# Fitting a minibinder to a helical face of FliJ

A glutamate stands out near one end of a leucine-rich helical surface on FliJ, a flagellar export protein, here from Paracoccaceae. This surface is the target for a 70-residue minibinder. All structures and binding effects described below come from computation, and none has been measured.

Target sequence: MDKQLVALRNLTGLVLDAERMKLQQIIKAEQDLAKQVAELDRESNKRAAQLLAKGGMDTALLAGADLRWQNWVQQQKRSLNTRRSAILAKQEEQRLKAQKAFGQAEAVARLLEKSAEEARLKSGRA

Starting binder: MDIFDEFERFAGDPILGRALQALREASGLDPELQRFAARLVDEVAEASPGTEEEIRQVREVVRRFLDRIP

This is the structural model for those sequences.
Amino acid sequence: MDKQLVALRNLTGLVLDAERMKLQQIIKAEQDLAKQVAELDRESNKRAAQLLAKGGMDTALLAGADLRWQNWVQQQKRSLNTRRSAILAKQEEQRLKAQKAFGQAEAVARLLEKSAEEARLKSGRA
Amino acid sequence: MDIFDEFERFAGDPILGRALQALREASGLDPELQRFAARLVDEVAEASPGTEEEIRQVREVVRRFLDRIP
């Protein structure tokens, strides 16, 4: 009995490890996208500071090249944030799966504890 | 061929081998717990980095195990 319940506990552990690994992969994917958005923001701020330092009189940068670059940045951020929203939904689904796997592992641990207590009572009082 | 002999095909896999060995060792539990263990092996297989063919083979072995439970 106890050897068989230990095997079941080990199996719940494998499931929990797998669900936590999947969750961690999804978290990392979201973090990578967040990092890309933050880099675009840093580049935009750096460019704005450079234009201000030149006194803001670079007409070609302000009128043409700057506008096209700013539009490109906003388009990239929208695409990245759309992908992040989809990943965050998957992250919540995976978090619930990991929570369920943890509950199953806890339930089997309780069964093993009960089996050990019953065995001790059957063998008398030590 | 005995179903537990089929488990040995995966003995070299660090995840699938451990899962199937645990299922084999759990085969003395009552039927409800055996069915629960089989479902857990399916979950491990689905999360495995193995090929679709390996995953399908493990799930087929699990299905045959389930069919033997009263």
């Amino acid at each position: 009995m106890d050897k068989q319940l230990v095997a079941l506990r080990n199996l719940t552990g494998l499931v929990l490890d797998a669900e936590r690994m999947k969750l961690q992969q999804i978290i990392k994917a979201e973090q990578d996208l967040a990092k890309q958005v933050a880099e675009l923001d840093r580049e935009s701020n750096k460019r704005a500071a450079q234009l201000l330092a030149k006194g803001g009189m670079d007409t070609a940068l302000l009128a043409g090249a700057d506008l096209r670059w700013q539009n490109w940045v906003q388009q990239q951020k929208r695409s990245l944030n759309t992908r992040r929203s989809a990943i965050l939904a998957k992250q919540e689904e995976q978090r619930l799966k990991a929570q369920k796997a943890f509950g199953q592992a806890e339930a089997v641990a309780r069964l093993l504890e009960k089996s050990a207590e019953e065995a001790r009572l059957k063998s008398g009082r030590a | 061929m005995d179903i537990f002999d089929e488990f040995e095909r995966f003995a070299g896999d660090p995840i699938l081998g451990r899962a199937l060995q645990a299922l084999r060792e759990a085969s003395g539990l009552d039927p409800e717990l055996q069915r629960f263990a089989a479902r857990l092996v399916d979950e491990v297989a689905e999360a495995s980095p193995g090929t679709e063919e390996e995953i399908r083979q493990v799930r087929e072995v699990v299905r045959r195990f389930l069919d033997r439970i009263p």

At the start, the binder's R18 and A22, on helix 2, lie against the target's L14 and A7/L11, respectively. Binder loop residue L29 meets the target's Q4, L5 and L8. From helix 3, F36, L40, V41, E43 and V44 cover the target's L8, L11, T12, L14, V15 and Q104.

Every edit is made in the binder, and each trial is compared with the parent sequence, meaning the best design so far.

## The loop and its neighbours

Trial 1. Does L29M send binding up, send it down, or leave it flat?

Prediction: down. Methionine keeps leucine's contacts with the target's Q4 and L8 but loses L5. Both side chains are hydrophobic, so the branched shape of leucine probably matters here.

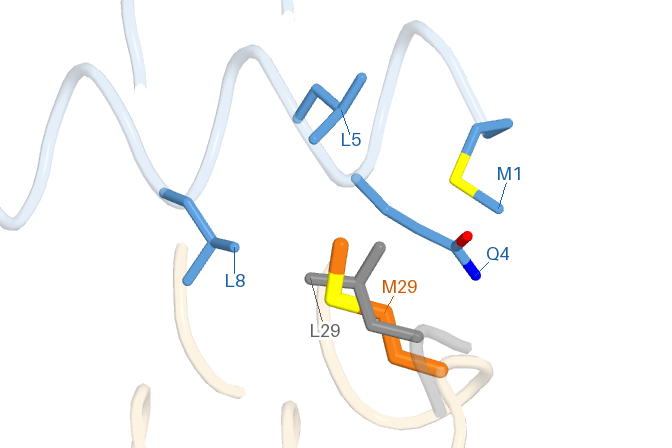
L29M beside target residues Q4, L5 and L8, with the old side chain in gray, the new one in orange and the target's residues in blue. Dashes in these pictures mark polar contacts in a single prediction; the text counts only contacts that most of the models share.

Trial 2. Does the L33F variant bind more tightly or more loosely than the parent sequence?

Prediction: more loosely. L33, on helix 3, only grazes the target's L5, L8 and L111. With phenylalanine, the model cannot place the binder reliably. The ring may be too bulky, but there are no dependable contacts to confirm that.

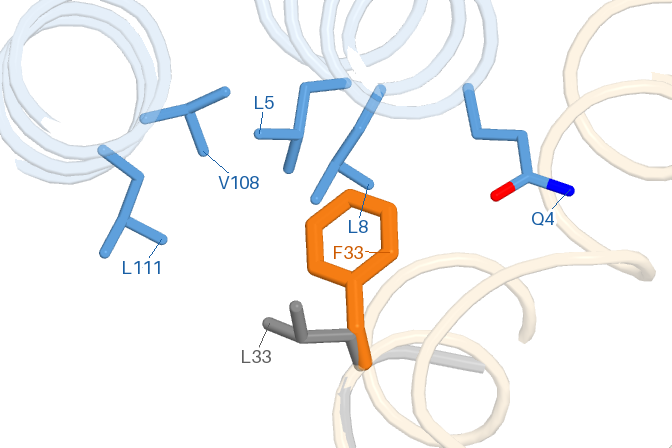
L33F laid onto the parent's pose, near target residues L5, L8 and L111.

Trial 3. Does A22K leave binding unchanged?

Prediction: no, it falls sharply. Alanine's methyl group sits against the target's A7 and L11, whereas the lysine variant has no trustworthy binding pose. A long, charged side chain probably fits poorly in this close, nonpolar spot.

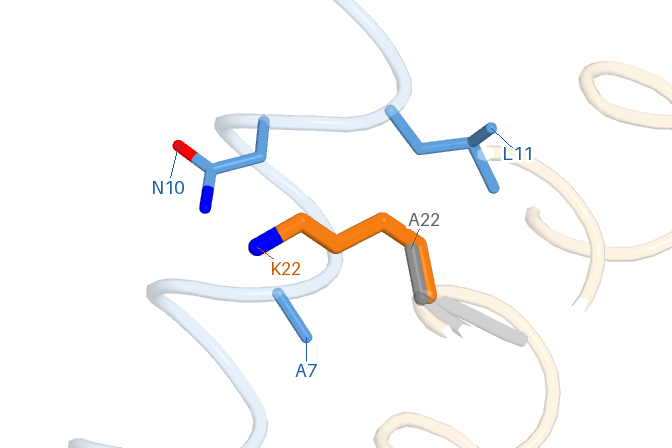
A22K laid onto the parent's pose, near target residues A7, N10 and L11.

Trial 4. Does L29V damage the interface?

Prediction: yes, binding likely suffers badly, and the binder's placement becomes uncertain. Valine is shorter than leucine and may fail to reach across the target's Q4, L5 and L8.

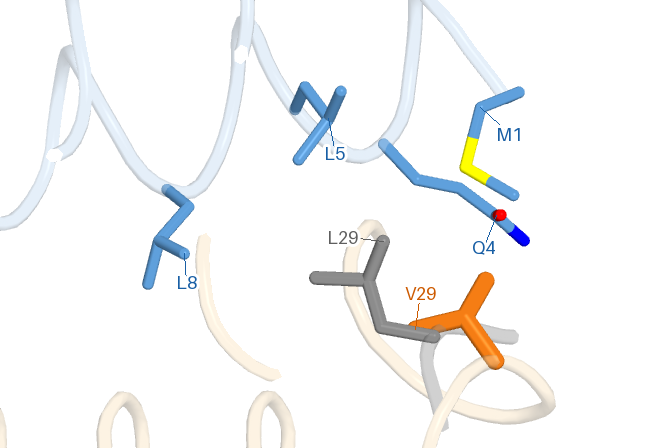
L29V laid onto the parent's pose, near target residues Q4, L5 and L8.

Trial 5. Is binding up, down or flat with L29Y?

Prediction: far down, again without a reliable pose. Tyrosine puts a large ring and a hydroxyl where leucine meets the target's Q4, L5 and L8. With both smaller and larger replacements faring poorly, this position seems to select for shape.

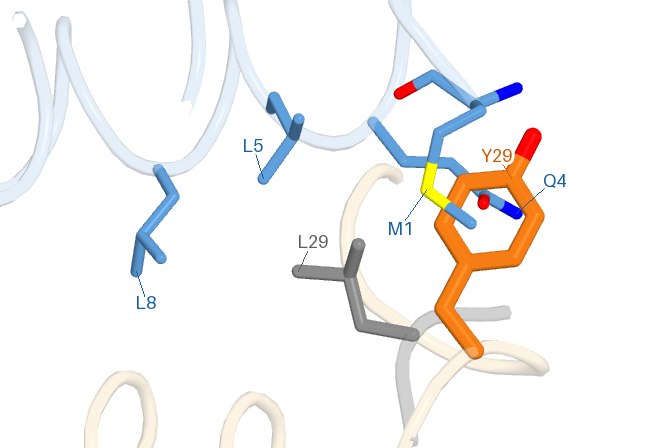
L29Y laid onto the parent's pose, near target residues Q4, L5 and L8.

## The binder's aromatic side chains

Trial 6. Does F36M tighten or loosen binding?

Prediction: it loosens it greatly. F36, on helix 3, touches the target's L8 and T12 as well as Q104, which is distant in sequence. The methionine variant finds no convincing pose, suggesting that a flexible chain cannot replace the broad, rigid ring.

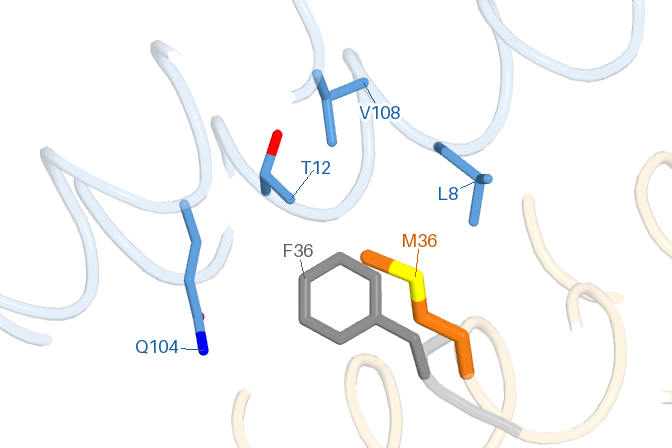
F36M with target residues L8, T12, Q104 and V108.

Trial 7. Does binding stay the same with F36V?

Prediction: no, it drops steeply, and the model cannot settle on a placement. Valine is probably too small to span the space between the target's L8, T12 and Q104.

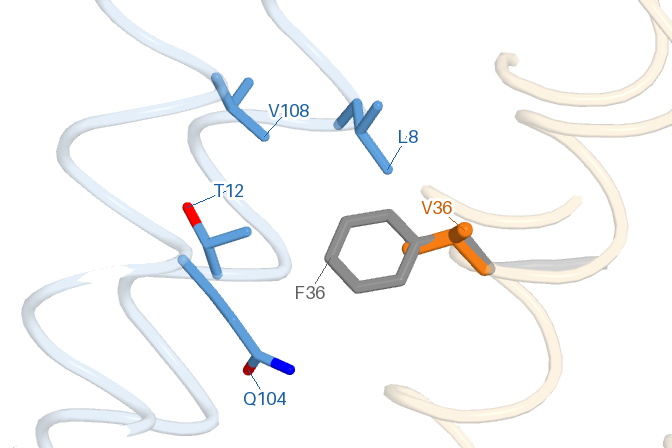
F36V laid onto the parent's pose, near target residues L8, T12 and Q104.

Trial 8. Does F36L harm the interface?

Prediction: yes, severely. Leucine is closer to phenylalanine in size, yet it too gives no dependable pose. Hydrophobicity alone appears insufficient against the target's L8, T12 and Q104.

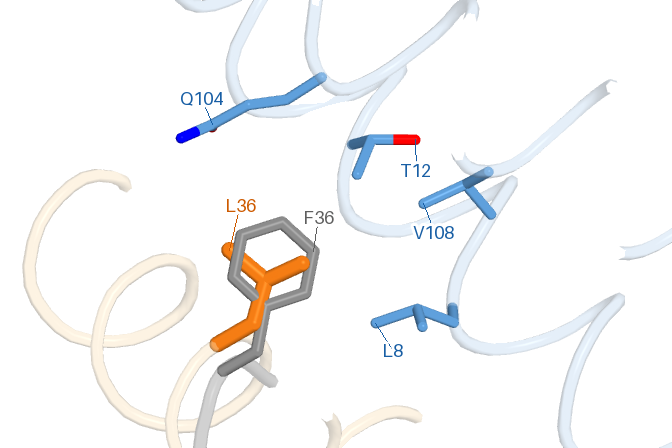
F36L with target residues L8, T12, Q104 and V108.

Trial 9. Which way does F4Y move binding: up, down or neither?

Prediction: up. Position 4 is on helix 1, and neither phenylalanine nor tyrosine makes a consistent contact with the target, so the contacts do not explain the gain. F4Y joins the parent sequence.

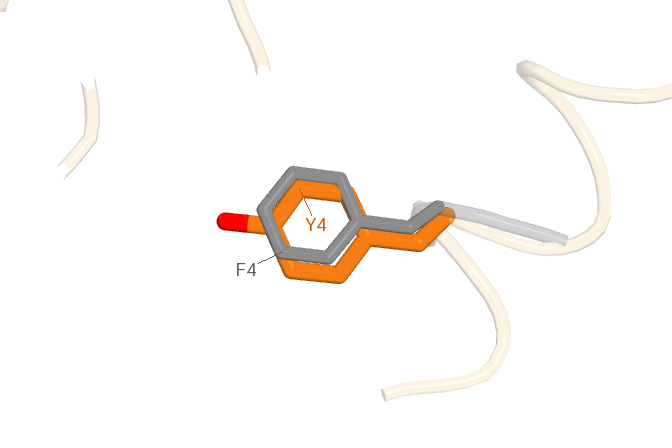
F4Y, with no target residue close enough to be drawn.

## Helices 2 and 3 and the loop between them

Trial 10. Does R18A+V44L bind more tightly or more loosely than the parent sequence?

Prediction: neither; it binds about as well. Shortening R18 to alanine leaves only a glancing contact with the target's L14, while leucine at 44 meets L14 and V15, as valine does. The edits may each be neutral or may cancel out. Neither is carried forward from this trial.

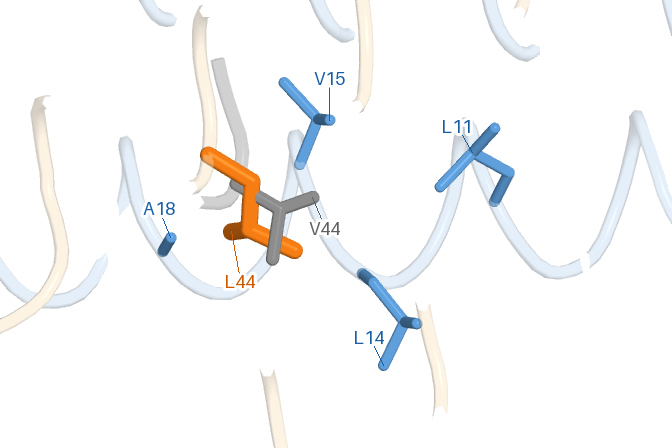
V44L with target residues L11, L14, V15 and A18.

Trial 11. Does R18F+F36Y leave binding unchanged?

Prediction: no, it goes far down, and the binder adopts a different pose. F18 leaves the target's L14 for L8, Q104 and V108, while Y36 leaves L8, T12 and Q104 for L14. The two positions roughly trade places. The new phenylalanine may compete for the patch that F36 occupies in the parent, but neither edit can be blamed alone.

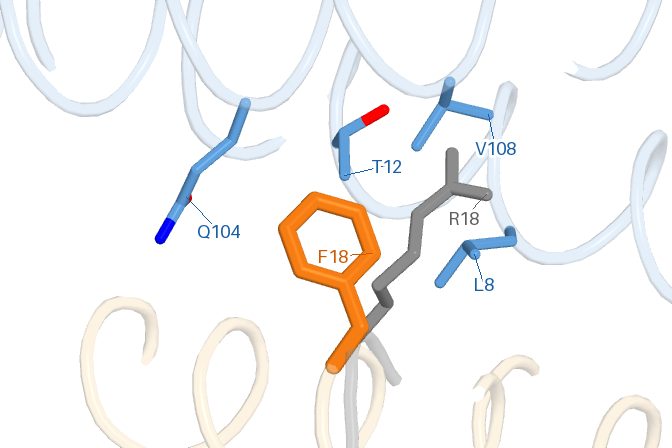
R18F, with the old binder laid onto the new pose, near target residues L8, Q104 and V108.

Trial 12. Does F36V damage the interface now that the parent sequence carries Y4?

Prediction: yes, binding likely suffers heavily, and the pose is again unreliable. Y4 does not appear to compensate for losing the ring against the target's L8, T12 and Q104.

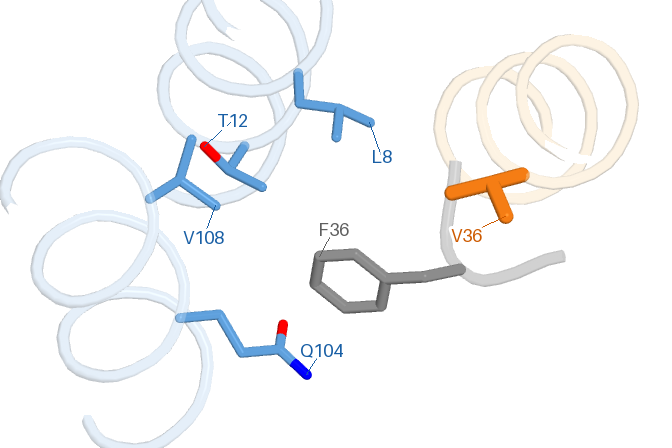
F36V with target residues L8, T12, Q104 and V108.

Trial 13. Is binding up, down or flat with R18K+L29I?

Prediction: down. K18 still rests against the target's L14, but I29 keeps only Q4 and loses L5 and L8. Isoleucine branches closer to the backbone than leucine does, which may spoil the fit. That would agree with the other edits at 29, although R18K could also contribute.

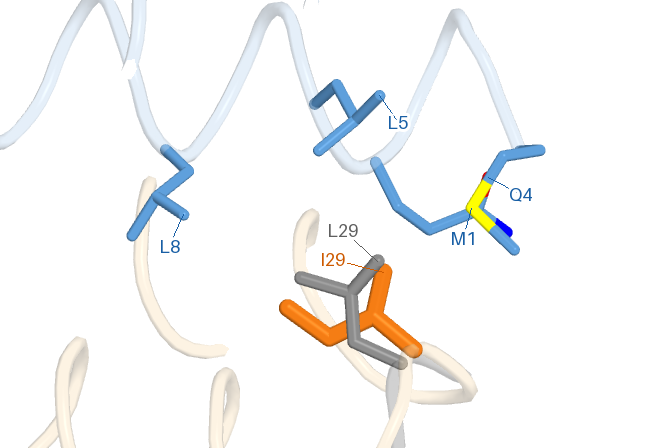
L29I with target residues Q4, L5 and L8.

Trial 14. Does E43Q+V44L make binding tighter or looser?

Prediction: tighter. The binder's E43 touches the target's V15 but brings its negative charge close to the target's E19. Glutamine keeps the V15 contact, removes that charge and forms a hydrogen bond with E19. L44 still meets the target's L14 and V15. Elsewhere, binder F36 gains contact with V108, and binder A22 loses L11.

Turning repulsion into a hydrogen bond is a plausible reason for the gain, but neither edit is tested alone. Both join the parent sequence.

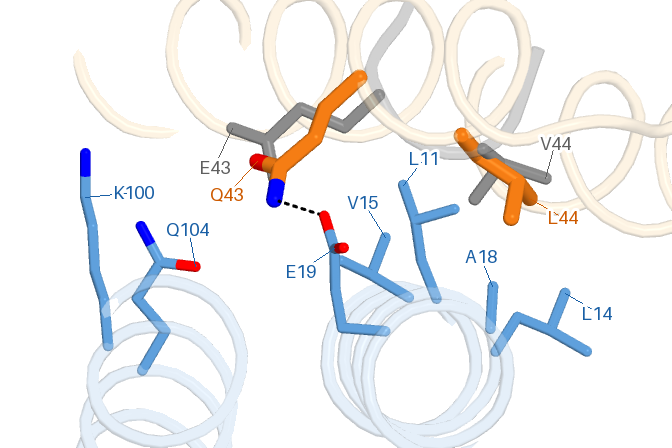
E43Q+V44L with target residues L14, V15, A18 and E19.

Trial 15. Is binding unaffected by L29E?

Prediction: no, it goes down. Glutamate only brushes the target's Q4 and gives up L5 and L8, as might be expected of a charged group beside leucines. A new backbone hydrogen bond from binder A26 to target Q4 apparently cannot make up for the loss.

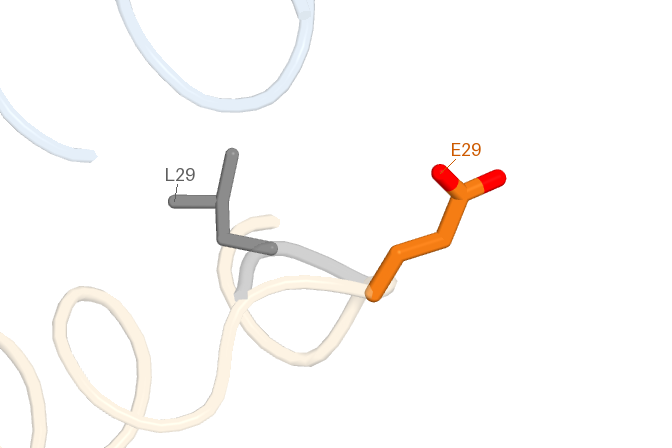
L29E, with the old binder laid onto the new pose and no target residue close enough to be drawn.

Trial 16. Does L40K hurt the interface?

Prediction: yes, binding likely suffers. L40, on helix 3, lies against the target's L11, T12 and V15. Lysine keeps L11 and V15 and adds a hydrogen bond to Q104, but loses T12, while binder F36 loses V108. Placing a charge in this largely nonpolar area probably costs more than the hydrogen bond returns.

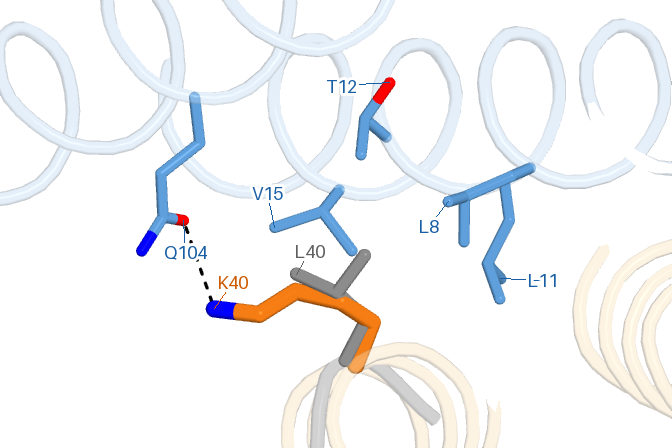
L40K with target residues L11, T12, V15 and Q104.

Trial 17. Does A47M send binding up, send it down, or leave it flat?

Prediction: up. A47, further along helix 3, scarcely reaches the target's A18 and K22. Methionine lies against A18, E19 and K22, probably using the carbon stems of the charged residues as a nonpolar surface. Binder L33 also gains contact with L8, while F36 loses V108 and Q43 loses V15. The longer reach seems to outweigh those losses, and A47M is kept.

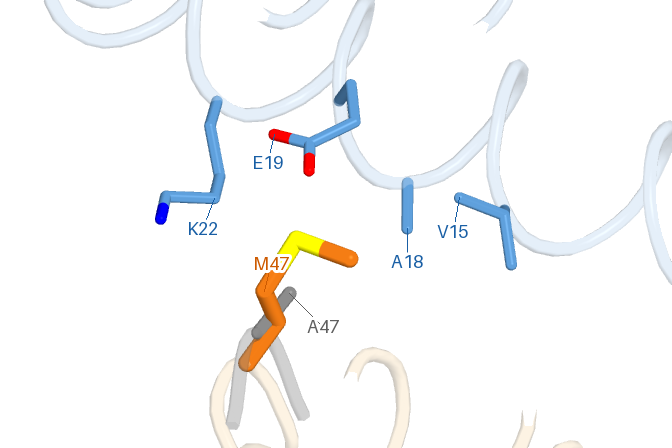
A47M with target residues V15, A18, E19 and K22.

## The complete interface

The best design carries F4Y+E43Q+V44L+A47M. It is predicted to bind far better than the starting binder, and its interface is modelled with confidence.

Final binder: MDIYDEFERFAGDPILGRALQALREASGLDPELQRFAARLVDQLAEMSPGTEEEIRQVREVVRRFLDRIP

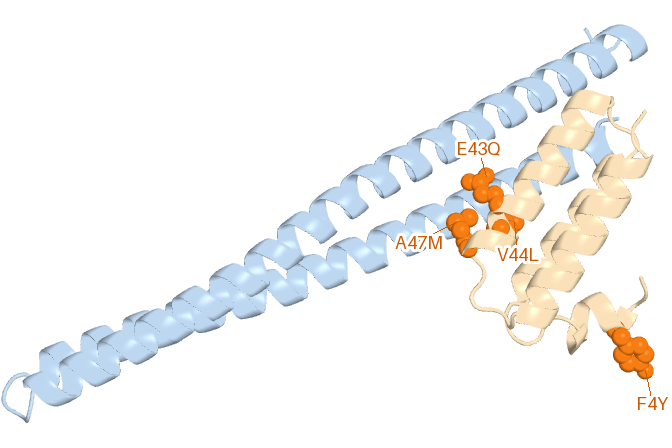
The final complex, with the target in pale blue, the binder in pale orange and the side chains that differ from the start as orange spheres.

## What this target wants from a binder

The predictions favor a hydrophobic strip with closely fitted side chains. The binder needs leucine at 29 against the target's Q4, L5 and L8, phenylalanine at 36 against L8, T12 and Q104, and a nonpolar residue such as leucine at 40 against L11, T12 and V15. Binder L33, V41 and L44 fill out the strip. On helix 2, I15 and R18 meet the target's L14, and E25 meets A7.

At the charged end of the site, the predictions favor a long nonpolar side chain at 47 to reach the target's A18, E19 and K22. They also favor neutral, hydrogen-bonding glutamine at 43 opposite E19, tested only together with L44. Tyrosine at 4 is preferred for reasons the contacts do not reveal.

The edits to avoid, on these predictions, are those that replace the ring at 36 with an aliphatic chain, reshape L29, enlarge L33 to phenylalanine, combine F18 with Y36, or put a charge at 22, 29 or 40.